# Reading a nanobody interface with 4a-hydroxytetrahydrobiopterin dehydratase

The target is a 4a-hydroxytetrahydrobiopterin dehydratase from Bacteroidota, possibly a single domain of the full protein. The binder is a nanobody of 119 residues.

Target sequence: MERILQKQWEEKDKKLYKAVIFKDFQEAFLFMIRVAFLAEKNNHHPKWTNEWNKVEIWLYTHDAGDVVTEKDRNLAKEIDKLLEVEIR

Starting nanobody: QLQLVESGGGLVQAGGSLRLSCTASGRTANMGWFRQGPGKEREFVALIVVRNDLAYYADSVKGRFTISRDNAKNTLYLQMNSLKSEDTAVYYCAASRSYVVMIDSFKYWGKGTRVTVSS

The two are predicted to dock like this:
Amino acid sequence: MERILQKQWEEKDKKLYKAVIFKDFQEAFLFMIRVAFLAEKNNHHPKWTNEWNKVEIWLYTHDAGDVVTEKDRNLAKEIDKLLEVEIR
Amino acid sequence: QLQLVESGGGLVQAGGSLRLSCTASGRTANMGWFRQGPGKEREFVALIVVRNDLAYYADSVKGRFTISRDNAKNTLYLQMNSLKSEDTAVYYCAASRSYVVMIDSFKYWGKGTRVTVSS
């Protein structure tokens, strides 16, 4: 319950972090597929986990010494755009 | 436009029960209840995911309040038991069309129904 409130990327331990909750596994997995396409387009990929309806995402840049760069911030913005989509 | 109409508010004695209703005029992904007490900010009470009835509650109401839906009537309910004076507030029905289950996604709001809990 308490984690359902997470809505913004947190910058912690030199990483951008976000947790997202969906209604079920199907929606969580579809979201991950969409993020996978974004990551490949940007040639920049997240560390992430999925447990049932929850997806956790960490963004950072290995080549820059495991810190947040503009690549991470750009991918975060694109992920947020995916999350703005609504039902009809 | 999605419209939300609440009903069921009133005066009730501490320890008592009350059931709020909210009818939605269209499709929603999530529905919930928020409340605003005197001199306080609006706060989350409970939400339900429309498609699978998965429910989440604020800690302050866990075990006392139950959120539920009647899909055929497109109606949301809040059963409030063991009411306390601090539950006195205007209760708002709210809805979201977001695929994300998140309090900040609630964009559609009813006008509210007043609940007063007396000693």

The site brings together the target's N-terminal segment, a strand and loop running through Val20 to Lys23, a loop bearing Trp52 and Asn53, and the C-terminal stretch from Leu83 to Arg88. Numbering is sequential along each chain and follows no antibody scheme. The nanobody's three binding loops are called CDR1, CDR2 and CDR3.

Every structure and every effect on binding described here comes from computation, with no experiment behind it. Each round makes one mutation in the parent, the best design so far, and is judged against it.

## Round 1: Ser98 to Thr

Problem: What does one extra methyl group do when Ser98, in the binder's CDR3, becomes Thr?

Solution: It is predicted to boost binding, and Thr98 is carried forward. Serine only grazes target Leu83, Val85 and Glu86, whereas threonine rests against Glu84. Among other shifts, the salt bridge to target Glu86 passes from binder Lys107 to Arg97, and binder Tyr99 loses some packing. The branched side chain may settle the loop against the target's C-terminal stretch.

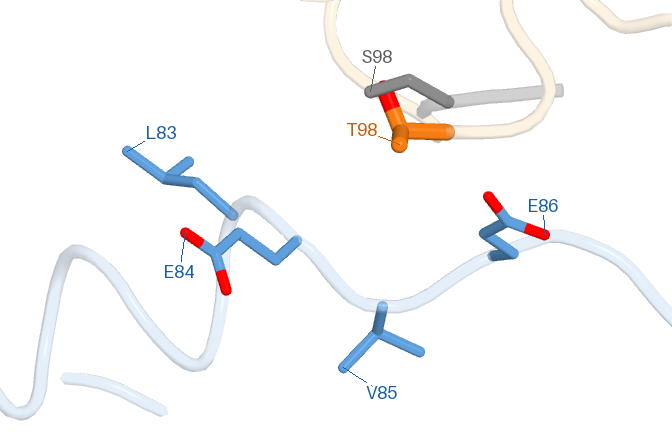
Ser98 to Thr, with the old side chain in gray, the new one in orange, and target Leu83 through Glu86 in blue. Only one of the repeated predictions is pictured each time, with dashes for its possible hydrogen bonds; the description keeps to bonds found in a majority of the models.

## Round 2: Ile103 to Val

Problem: Further along CDR3, does shortening Ile103 to Val matter?

Solution: The mutation is predicted to be neutral, so the parent stays. Both side chains lie against target Ile4 and Leu5, and valine adds a main-chain hydrogen bond with Ile4. Either branched hydrophobic residue seems adequate for this patch.

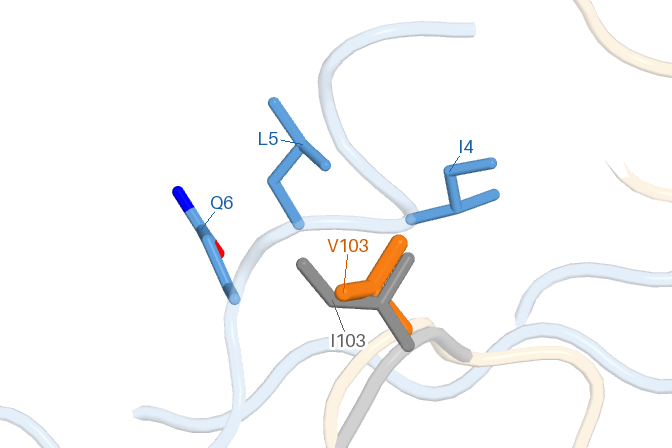
Ile103 to Val beside target Ile4, Leu5 and Gln6.

## Round 3: Tyr108 to Arg

Problem: What follows when Tyr108, at the end of CDR3, becomes a positively charged Arg?

Solution: Predicted affinity is about the same, and Tyr108 is kept. Tyrosine hydrogen-bonds to target Glu86, while arginine finds no lasting partner. New packing elsewhere, of binder Leu54 with target Trp52 and binder Tyr99 with target Val85, may offset the loss.

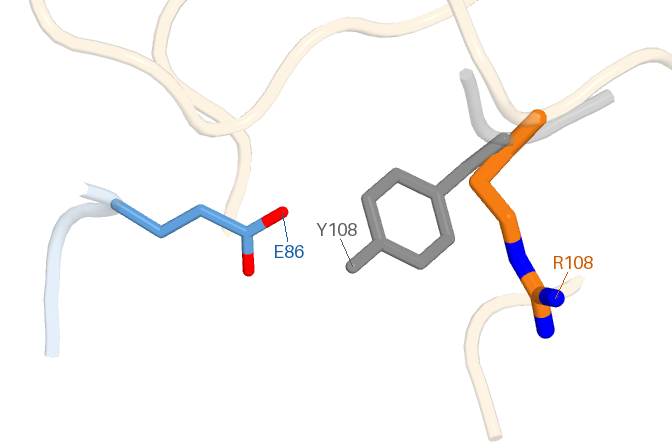
Tyr108 to Arg, shown with target Glu86.

## Round 4: Lys107 to Asn

Problem: Next door, Lys107 to Asn shortens a side chain and removes its charge. How does the variant rank?

Solution: It ranks far lower and is set aside. Lysine only brushes target Glu84, yet the mutant cannot be placed reliably on the target. So light a contact does not explain the drop, although longer-range attraction to the acidic C-terminal stretch could contribute.

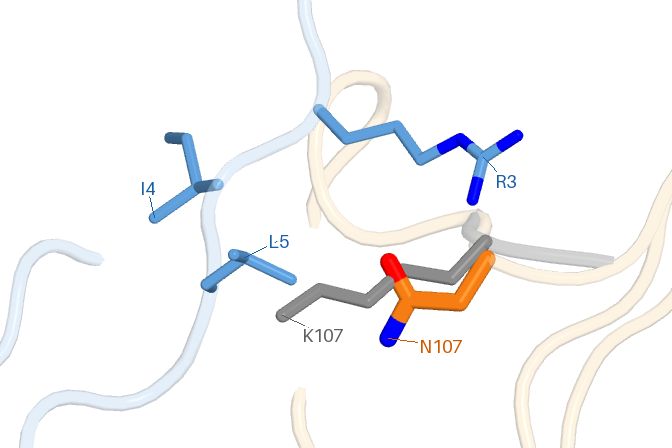
Lys107 to Asn, with the parent overlaid on the new pose near target Arg3, Ile4 and Leu5.

## Round 5: Val49 to Tyr

Problem: In CDR2, what comes of enlarging Val49 to Tyr?

Solution: Predicted affinity decreases, so valine stays. Val49 sits against target Lys23, whose hydrocarbon stem offers a nonpolar surface. With tyrosine the binding arrangement is uncertain, perhaps because the ring needs more room than this spot provides.

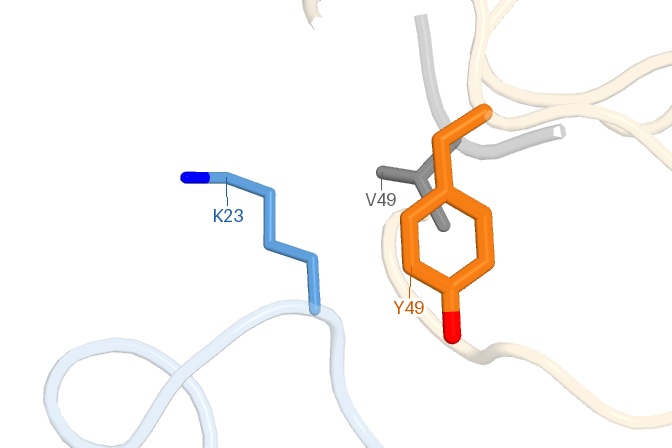
Val49 to Tyr next to target Lys23.

## Round 6: Val100 to Asp

Problem: Suppose Val100, in the middle of CDR3, becomes Asp. What does a negative charge do here?

Solution: It is predicted to diminish binding sharply, and the parent stands. Valine nestles against target Val20 and Leu83, while the aspartate variant has no dependable pose. A carboxylate would probably give up water here with nothing polar to pair with.

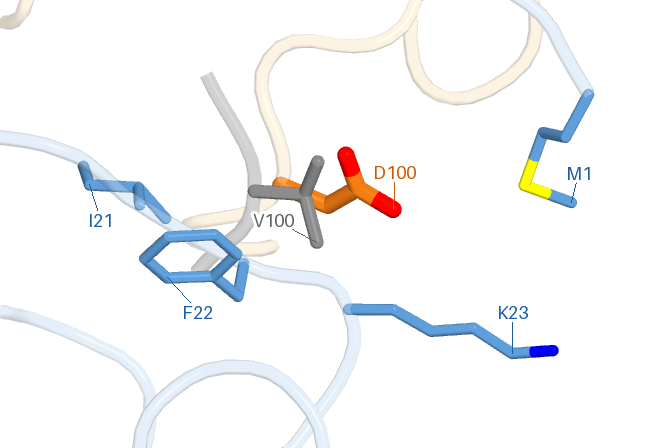
Val100 to Asp, with the parent superimposed on the new pose and target Met1, Ile21, Phe22 and Lys23 drawn.

## Round 7: Leu54 to Phe

Problem: Leu54 to Phe trades an aliphatic side chain for an aromatic one in CDR2. What is the effect?

Solution: The variant is predicted to bind worse and is dropped. Leucine makes only glancing contact with target Trp52 and Asn53. A phenyl ring could in principle stack on tryptophan, but the modelled complex becomes unreliable, suggesting that the rigid ring fits poorly.

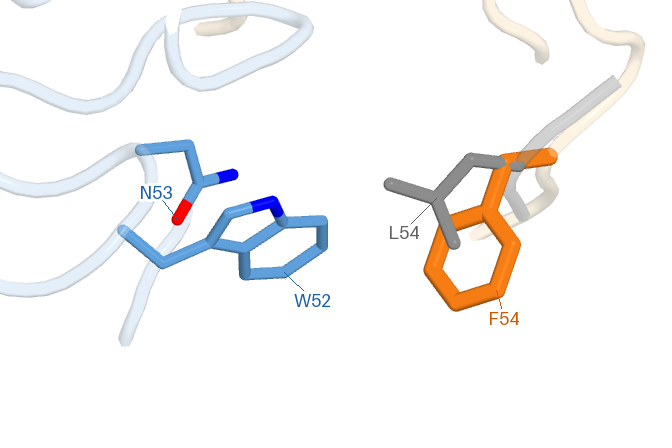
Leu54 to Phe alongside target Trp52 and Asn53.

## Round 8: Ala29 to Gly

Problem: In CDR1, what happens when Ala29 is pared down to Gly?

Solution: The mutation is predicted to be strongly deleterious, so alanine remains. Its methyl group touches target Ile87, and without it the nanobody's placement is in doubt. Glycine removes that hydrophobic contact and may also loosen the loop.

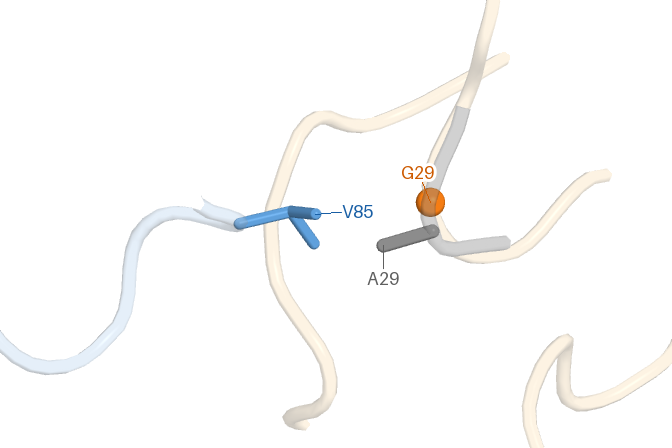
Ala29 to Gly near target Val85, with the parent laid over the new pose.

## Round 9: Arg97 to Ser

Problem: Back in CDR3, how does the design fare when Arg97 becomes a small, polar Ser?

Solution: Predicted affinity decreases greatly, and arginine is retained. Arg97 lies along target Glu86 and Ile87, forming a salt bridge with the first and hydrogen bonds to the backbone of the second. The serine variant yields no trustworthy complex, plausibly because it lacks both reach and charge.

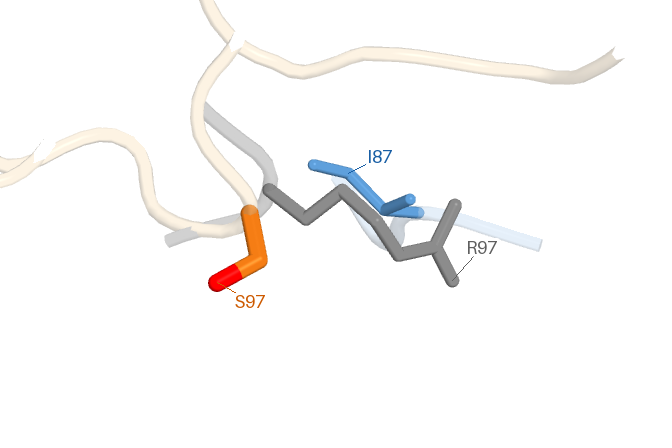
Arg97 to Ser near target Ile87, with the parent aligned to the new pose.

## Round 10: Leu47 to Phe

Problem: Leu47 lies at the edge of CDR2. What if it becomes Phe?

Solution: This design ranks lower, leaving the parent in place. Leucine meets target Ile4, a natural aliphatic pairing. Phenylalanine is also hydrophobic, so shape or bulk is the likelier cause, though the mutant's pose is too uncertain to tell.

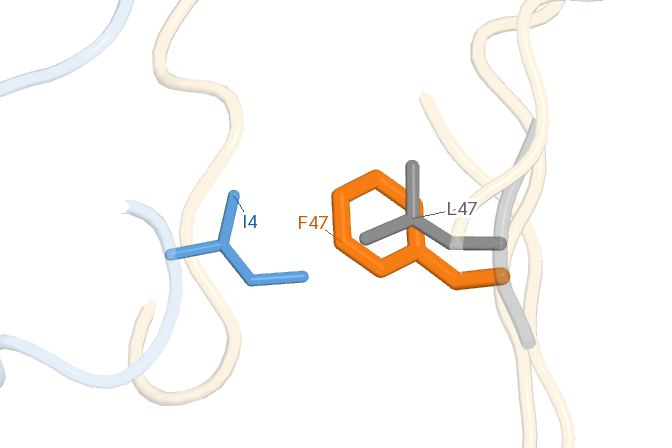
Leu47 to Phe beside target Ile4.

## Round 11: Arg97 to Val

Problem: What does a branched hydrophobic residue do at position 97, with Arg97 to Val?

Solution: The variant is predicted to bind far worse and is discarded. No convincing pose emerges to replace arginine's hold on target Glu86 and Ile87. Valine might suit the isoleucine, but it presumably offers little to the glutamate.

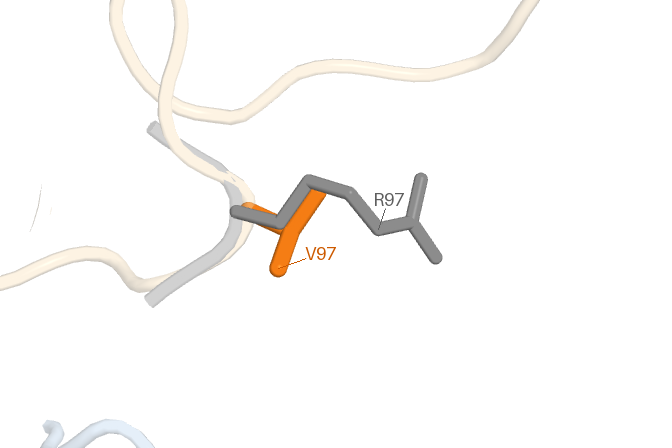
Arg97 to Val, with the parent overlaid on the new pose and no target residue near enough to draw.

## Round 12: Asn52 to Trp

Problem: How does CDR2 respond when Asn52 becomes Trp, the largest side chain?

Solution: Predicted affinity decreases steeply, so Asn52 stays. Asparagine just reaches target Lys23, and the tryptophan variant has no well-defined placement. That faint contact explains little; the indole may crowd the site or distort the loop's turn.

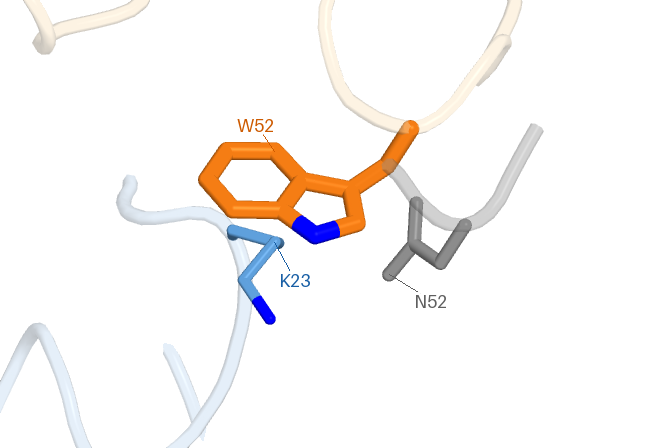
Asn52 to Trp, shown with target Lys23.

## Round 13: Val100 to Ala

Problem: Val100 to Ala keeps this CDR3 position nonpolar and makes it smaller. Where does it rank?

Solution: It ranks far higher and becomes the parent. Valine contacts target Val20 and Leu83, whereas alanine contacts Phe22 and Leu83. Binder Asn52, Leu54 and Tyr56 gain packing with target Lys23, Trp52 and Ile21, respectively. The smaller residue may let the whole nanobody seat more closely, outweighing losses that include binder Arg97's salt bridge.

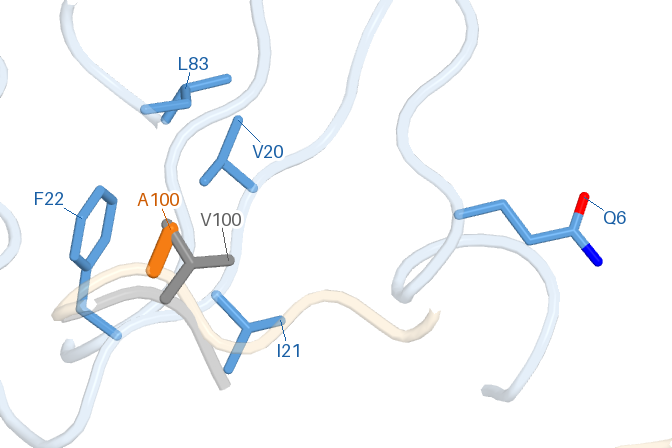
Val100 to Ala among target Gln6, Val20, Ile21, Phe22 and Leu83.

## Round 14: Thr98 to Ser

Problem: With Ala100 in place, what happens if Thr98 returns to Ser?

Solution: The reversal is predicted to diminish binding greatly, so threonine is kept. Serine hydrogen-bonds to the backbone of target Leu83 in place of threonine's packing against Glu84. Binder Asn52 loses its packing with target Lys23, and binder Tyr56 its contacts with Ile21 and Asn53. Threonine is favored in both backgrounds, perhaps because it helps position the wider interface.

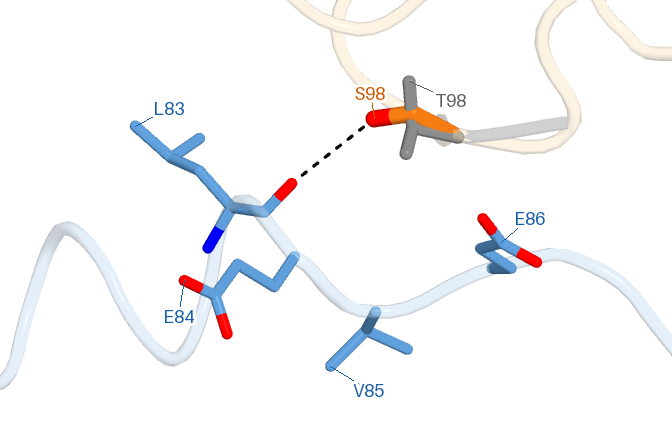
Thr98 to Ser beside target Leu83, Glu84, Val85 and Glu86.

## Round 15: Ser105 to Asn

Problem: Late in CDR3, Ser105 to Asn exchanges a hydroxyl for an amide. What results?

Solution: Predicted affinity increases, and Asn105 joins the parent. Serine has no consistent target contact, but the longer asparagine hydrogen-bonds to the backbone of target Leu83. Binder Arg97 regains its salt bridge with Glu86, binder Thr98 gains packing with Val85, and a close approach of like charges between binder Arg51 and target Lys23 disappears. The new bond plausibly steadies CDR3 at the end of the target's helix.

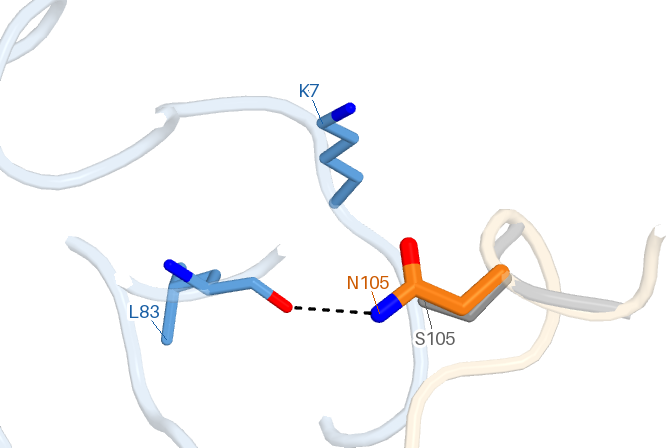
Ser105 to Asn with target Lys7 and Leu83.

## Round 16: Arg97 to Tyr

Problem: Arg97 to Tyr supplies a large side chain that is polar but uncharged. How does it compare?

Solution: It is predicted to be highly deleterious and is not adopted. Arginine pairs with target Glu86 and makes a main-chain hydrogen bond with Ile87, while the tyrosine variant cannot be positioned with confidence. Size alone appears insufficient here.

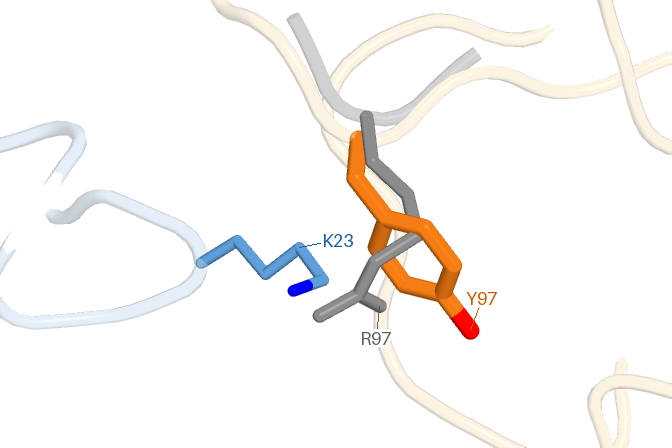
Arg97 to Tyr near target Lys23, with the parent superimposed on the new pose.

## Round 17: Ala100 to Met

Problem: What does a long, flexible hydrophobic side chain do when Ala100 becomes Met?

Solution: The design is predicted to bind much worse, so alanine stays. Like valine, methionine touches target Val20 and Leu83 instead of Phe22 and Leu83. Binder Tyr56 loses its contacts with target Ile21 and Asn53, and binder Thr98 its packing with Val85. Extra bulk at position 100 seems to prop the surfaces apart.

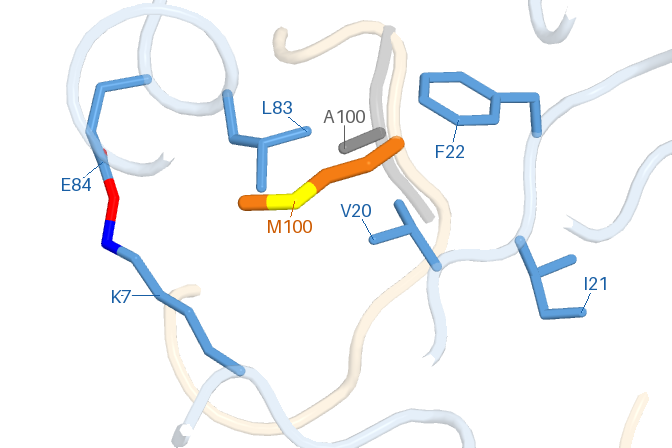
Ala100 to Met among target Lys7, Val20, Ile21, Phe22, Leu83 and Glu84.

## Round 18: Arg97 to Gly

Problem: What if position 97 has no side chain at all, as in Arg97 to Gly?

Solution: The variant ranks far lower, and the parent is unchanged. Glycine could in principle keep the main-chain bond with target Ile87, but no reliable pose is found. Lost contact with Glu86 and a floppier loop are both plausible causes.

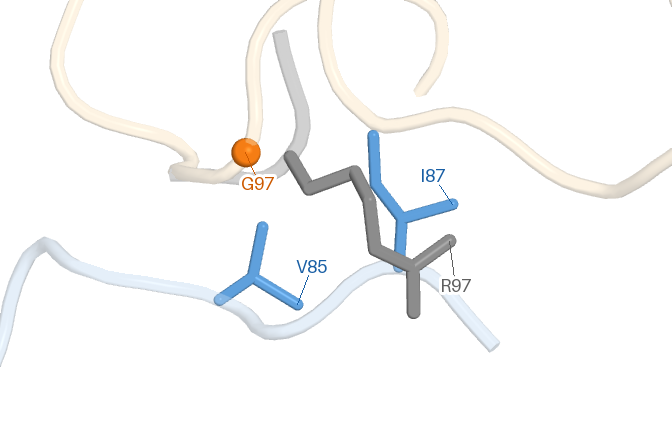
Arg97 to Gly near target Val85 and Ile87, with the parent laid over the new pose.

## Round 19: Arg97 to Lys

Problem: Arg97 to Lys replaces a guanidinium group with an amine. What is the effect?

Solution: The exchange is predicted to be neutral, and Arg97 stays. Lysine preserves the packing against target Glu86 and the main-chain bond with Ile87, though not the salt bridge. A long, positive side chain therefore seems to matter more than that particular ion pair.

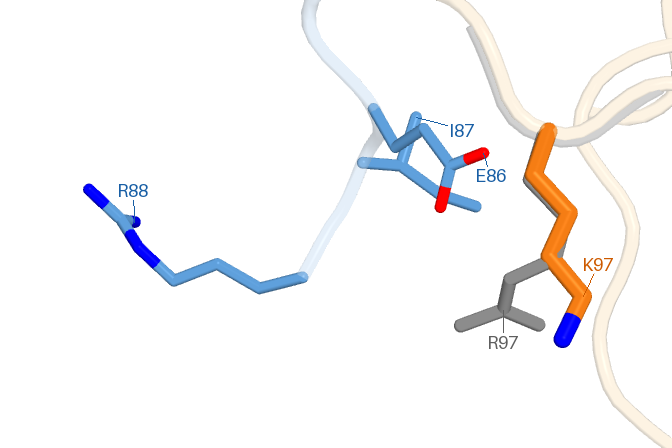
Arg97 to Lys beside target Glu86, Ile87 and Arg88.

## The resulting design

The best design is the one from round 15, carrying Ser98 to Thr, Val100 to Ala and Ser105 to Asn. It ranks far higher than the start, and its interface is predicted with confidence.

Final nanobody: QLQLVESGGGLVQAGGSLRLSCTASGRTANMGWFRQGPGKEREFVALIVVRNDLAYYADSVKGRFTISRDNAKNTLYLQMNSLKSEDTAVYYCAASRTYAVMIDNFKYWGKGTRVTVSS

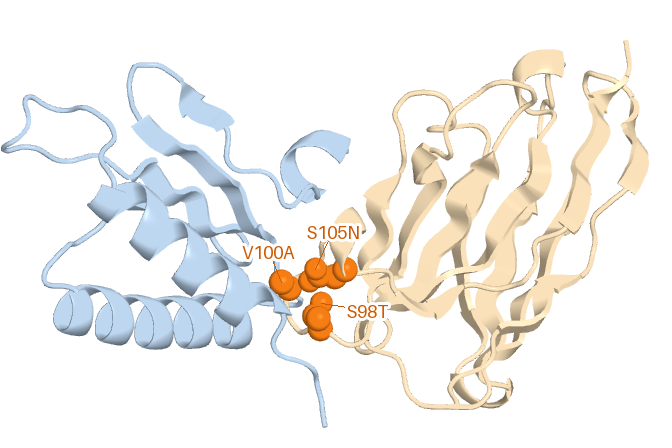
The whole final complex, with the target in pale blue, the binder in pale orange and the side chains that differ from the start as orange spheres.

## What this target wants from a binder

In the predictions, CDR3 carries most of the interface. The main chains of binder Arg97, Tyr99, Val101 and Ile103 hydrogen-bond to those of target Ile87, Val85, Ile21 and Leu5, respectively. Around this scaffold, the predictions favor a small nonpolar alanine at 100, threonine at 98, and asparagine at 105 to reach the backbone of target Leu83. Position 97 does best with a long, positive side chain, either arginine or lysine, while 103 accepts isoleucine or valine and 108 accepts tyrosine or arginine.

The predictions disfavor bulk or negative charge at binder position 100, and every uncharged replacement tried at 97. They also argue against the larger aromatic residues tried at 47, 49, 52 and 54. Finally, they favor keeping Ala29 and Lys107, whose modest contacts understate the predicted cost of changing them.